Researcher: The binder is a nanobody covering a mostly helical surface of the pyrin domain-containing protein from Salvator merianae.

Target: MKAPATWLRLCVSMAPLEEKELEKFTRRLRDLPVQQGSERIPGAQLQRATAGETSGLLLCYYGEDYAVQVAEGTLRAAGCALQADWLRQTNSGLQKLGQ

Starting nanobody: QVQLVESGGGLVQAGGSLRLSCAASGFDFSNAVLHWYRQAPGKEREWVAAIILSDGITHYADSVKGRFTISRDNAKNTVYLQMNSLKPEDTAVYYCNVDIFPSSTRFGNYWGQGTQVTVSA

What is that surface like?

Modeller: Largely nonpolar, including target W7, L8, C11, V12 and W86. Numbering is sequential along each chain, without an antibody scheme. All structures and outcomes here are computed predictions, untested by experiment.

Researcher: The first step changes the binder by V33M in CDR1 and H59L in CDR2. V33 rests against target L8, C11 and V12, and H59 against W86. What happens?

Modeller: The pair is predicted to be very harmful. No reliable pose emerges. Methionine may crowd the helix, but either change could be responsible.

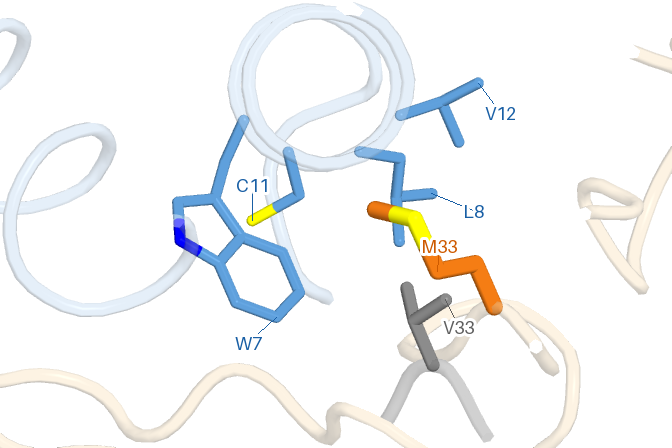
V33M near target W7, L8, C11 and V12, with the old side chain gray, the new one orange and target residues blue. Here and below, any dashes link polar atoms that lie close in one sampled model; the description keeps to bonds found in a majority of the models.

Researcher: What about N31D, D99H and F101R? N31 in CDR1 hydrogen-bonds to the backbone of target M1 and A3. In CDR3, D99 touches target C11, and F101 covers A3, P4 and W7.

Modeller: Computed binding goes down sharply, leaving no trustworthy pose. Charged arginine plausibly suits that nonpolar patch poorly, though its effect is not isolated.

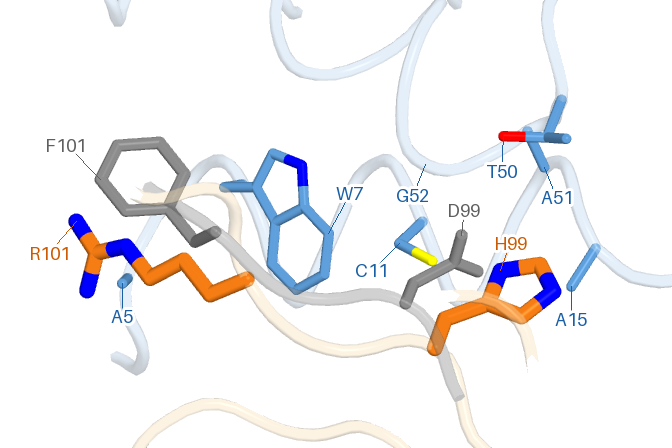
F101R and D99H with target W7, C11 and A15.

Researcher: And T58E, at a CDR2 position without steady target contact?

Modeller: It is predicted to be harmless, with no gain. Glutamate finds no lasting partner either, which may be why. The starting design remains the current lead.

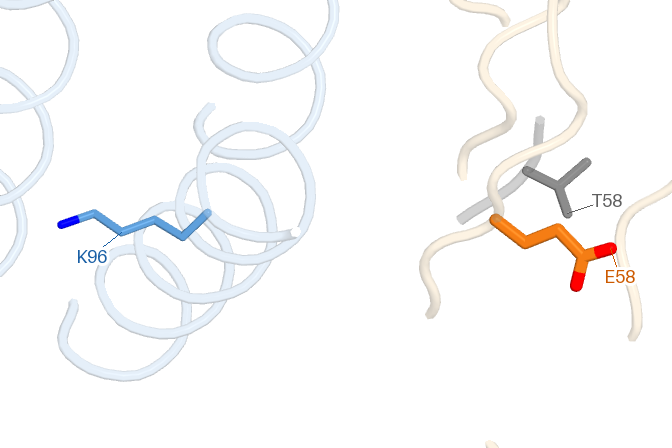
T58E with target K96.

Researcher: How about F107R in CDR3, where phenylalanine lies against target E53 and G56?

Modeller: The calculation favors it, so it enters the current lead. Arginine holds no steady contact, while binder N31 picks up target K2. These contacts do not readily explain the gain.

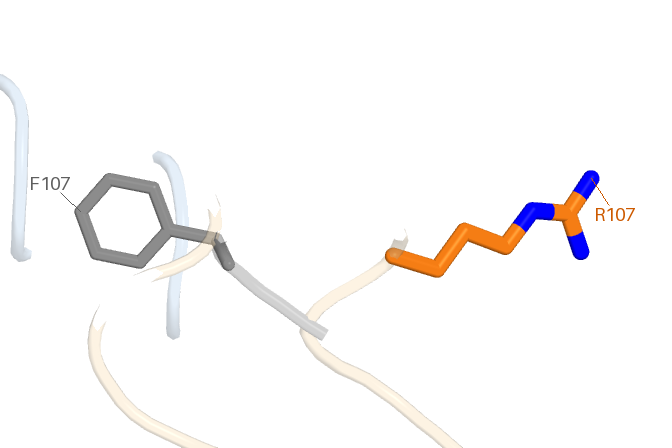
F107R, with the old binder laid onto the new pose.

Researcher: Next come S30A, I52L and H59G. S30 in CDR1 grazes target A3 and L8. In CDR2, I52 meets target L8, R9 and V12, and H59 meets V12 and W86.

Modeller: This scores far below the current lead. The pose shifts. A30 brushes target K2 and A3, L52 keeps the same partners, and G59 has none. Losing the histidine ring is a likely, unproven cause.

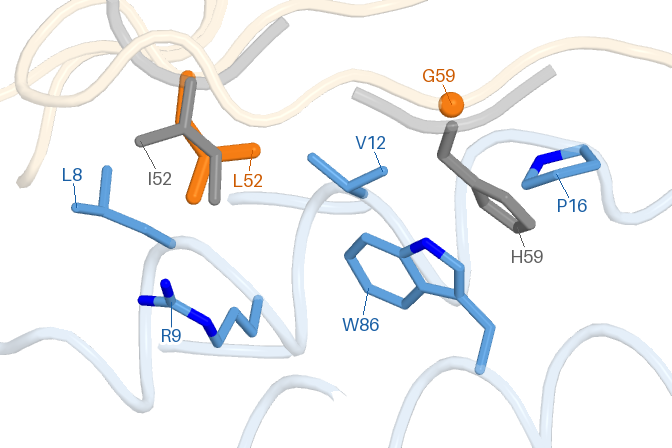
I52L and H59G with target L8, R9, V12 and W86.

Researcher: What of T58V with R107F? T58 lightly touches target W86, and R107 has no steady partner.

Modeller: Computed binding goes down. V58 only skims target L97, and the restored phenylalanine makes no stable contact. Undoing the earlier gain could account for this without implicating valine.

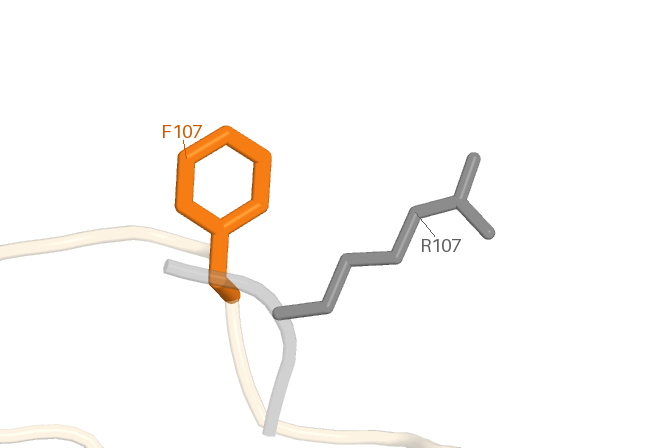
R107F, with no target residue close enough to draw.

Researcher: Suppose R107F comes with V33A instead. V33 sits against target L8, C11 and V12, while R107 lacks a partner.

Modeller: That is predicted to stabilize the complex and becomes the current lead. A33 just reaches target L8 and V12, F107 meets E53, and binder H35 gains V12 and A15. Only V33A now differs from the start, so it earns the credit. The smaller side chain probably lets the helix settle against H35.

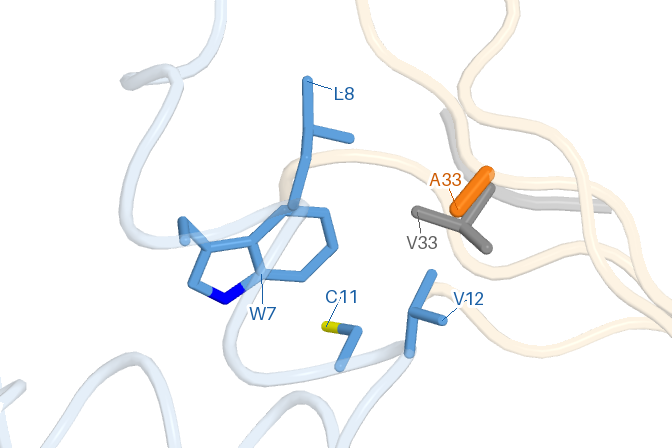
V33A with target W7, L8, C11 and V12.

Researcher: Now H35M, I52W and T58V. H35 in CDR1 contacts target V12 and A15, I52 contacts L8, R9 and V12, and the backbone of T58 hydrogen-bonds to W86.

Modeller: The calculation strongly disfavors them. No dependable pose forms. Tryptophan may be too bulky beside the helix, but the blame cannot be divided.

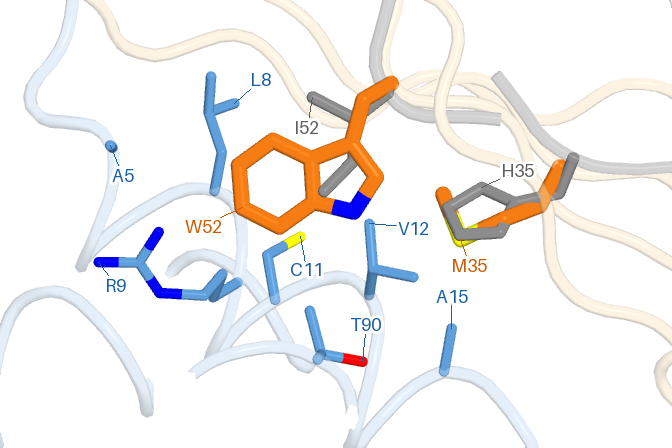
I52W and H35M with target L8, R9, V12 and A15.

Researcher: What do S30R, P102Y and S104R do? S30 brushes target K2, A3 and L8, and the two CDR3 residues have no steady contacts.

Modeller: Together they are predicted to be helpful, and all join the current lead. R104 lies against target A3 and forms a salt bridge with E64, while binder F107 gains W7 and G56. R30 and Y102 hold no steady contact. The charge pairing may contribute, as may a reshaped loop after losing proline.

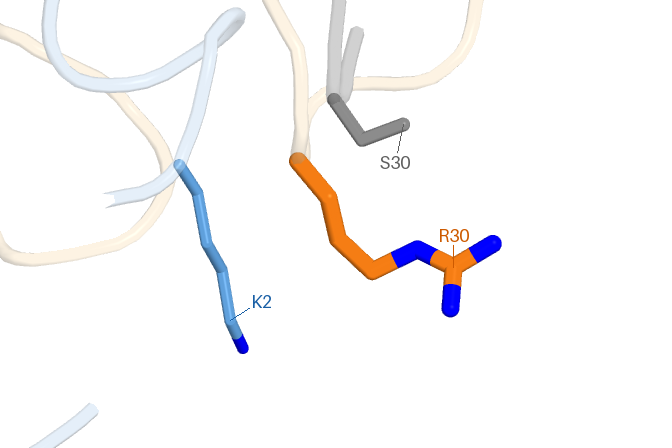
S30R with target K2.

Researcher: Then A32G, F101Y and R104Q? A32 in CDR1 grazes target L8, F101 covers A3, P4 and W7, and R104 touches A3 and pairs with E64.

Modeller: Computed binding is essentially unchanged, and the current lead stays. G32 still grazes target L8, Y101 keeps the patch and adds K2, and Q104 loses both partners. Either the salt bridge is dispensable or the other changes compensate.

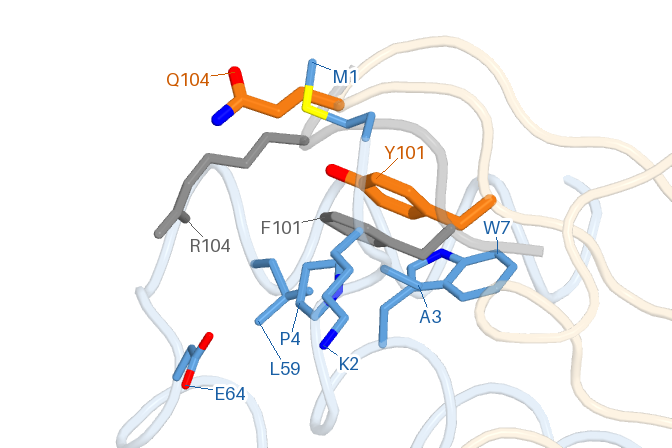
F101Y and R104Q with target K2, A3, P4, W7 and E64.

Researcher: And F101Y with D99Y? D99 touches target W7 and C11, next to F101 on A3, P4 and W7.

Modeller: These are predicted to destabilize the complex greatly. Y99 keeps the same partners, but Y101 loses target A3. Since F101Y was tolerated in other company, crowding by the ring at 99 is the likelier cause.

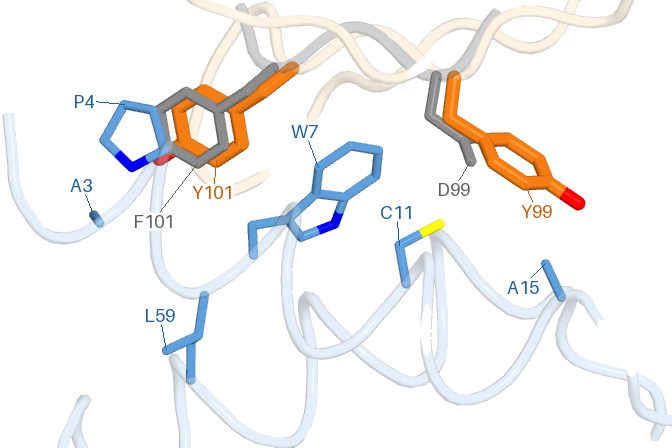
F101Y and D99Y with target A3, P4, W7 and C11.

Researcher: How do F101I and G108K fare? F101 covers target A3, P4 and W7, and G108 in CDR3 skims W7.

Modeller: They score below the current lead. I101 trades target A3 for L8, and K108 has no steady partner. Binder D99 loses target C11, while F107 exchanges G56 for C11. Removing either the ring or the flexible glycine could rearrange the loop.

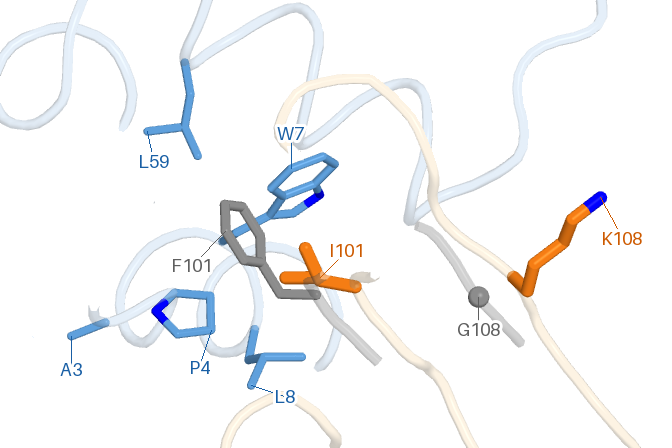
F101I and G108K with target A3, P4, W7 and L8.

Researcher: Consider I52Q, T58D and R104L. I52 meets target L8, R9 and V12, T58 has its backbone bond to W86, and R104 reaches A3 and E64.

Modeller: The set is predicted to be harmful. Q52 retains only target R9, D58 loses the bond, and L104 moves to L59. In the binder framework, W47 gains target W86 and E44 leaves the like-charged E18. Lost nonpolar packing and polar bonds apparently outweigh those benefits.

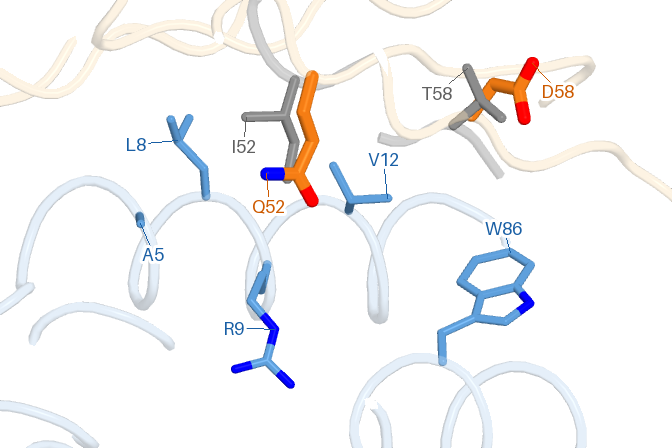
I52Q and T58D with target L8, R9, V12 and W86.

Researcher: What about A33M, H59V and F107V? A33 lightly touches target L8 and V12, H59 meets V12 and W86, and F107 meets W7 and G56.

Modeller: Computed binding drops steeply. There is no credible pose. As in the first step, methionine at 33 accompanies loss of H59, so crowding and lost ring packing are both possible.

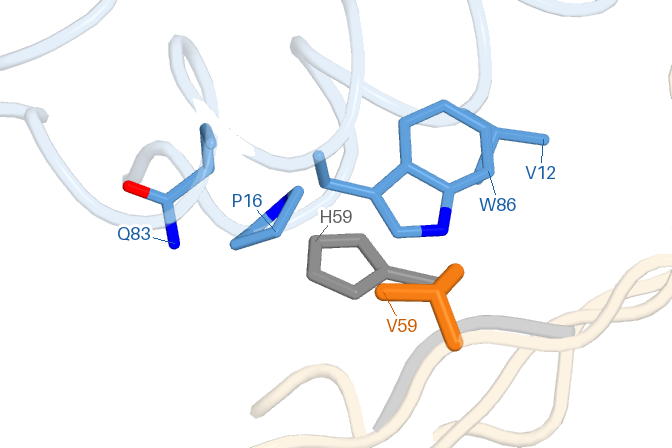
H59V laid onto the earlier design's pose, with target V12, P16, Q83 and W86.

Researcher: And N31F with F101W? N31 grazes target P4 and L8, and F101 covers A3, P4 and W7.

Modeller: This scores level with the current lead, which stays. F31 rests on target P4, and W101 keeps the patch and adds L59. A larger ring seems to fit, though the extra contact brings no net gain.

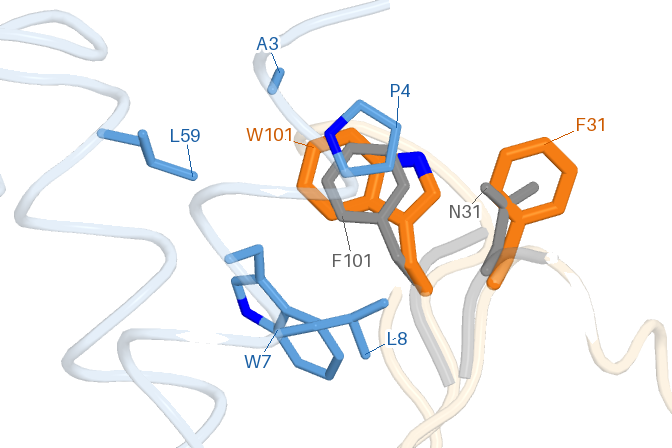
F101W and N31F with target A3, P4, W7 and L59.

Researcher: What follows from H35M, I52S and F101L? H35 touches target V12, I52 meets L8, R9 and V12, and F101 covers A3, P4 and W7.

Modeller: They are heavily disfavored by the calculation. M35 shifts to target A15, S52 only brushes L8 and V12, and L101 contacts M1 and W7. Packing probably weakens at several places together.

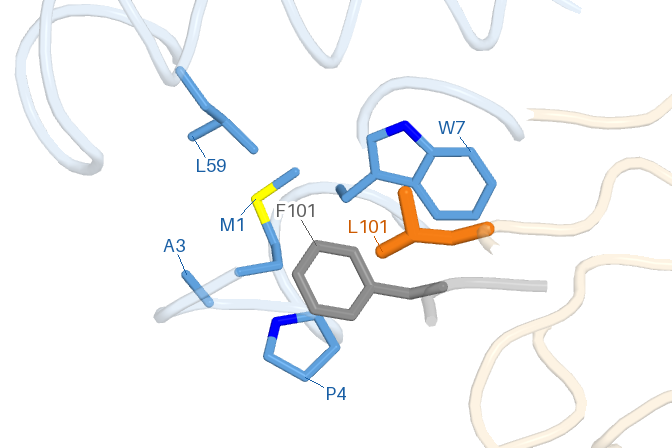
F101L with target M1, A3, P4 and W7.

Researcher: Which design is best overall?

Modeller: The one carrying S30R, V33A, P102Y and S104R. It scores far above the start, with a confidently predicted interface.

Final nanobody: QVQLVESGGGLVQAGGSLRLSCAASGFDFRNAALHWYRQAPGKEREWVAAIILSDGITHYADSVKGRFTISRDNAKNTVYLQMNSLKPEDTAVYYCNVDIFYSRTRFGNYWGQGTQVTVSA

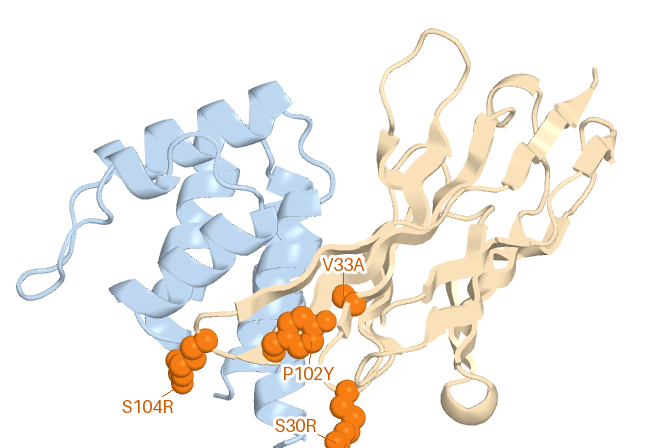
The whole final complex, with the target pale blue, the binder pale orange and side chains that differ from the start as orange spheres.

Researcher: So what does this target want from a binder?

Modeller: The predictions favor close nonpolar packing around target L8 and V12, with small alanine at binder 33 alongside H35, A50 and I52. Binder H59 spans target V12 and W86, I57 meets W86 and T90, and W47 covers A15 and P16. Target A3, P4 and W7 appear to prefer an aromatic ring at binder 101, with compact D99 beside W7 and C11. Binder R104 can pair with target E64 but may be optional, and 107 need not be aromatic.

The predictions argue against bulk at binder 33 or 99, a nonaromatic residue at 101, and replacing H35, I52 or H59. Those warnings come from combined changes, so each remains an inference.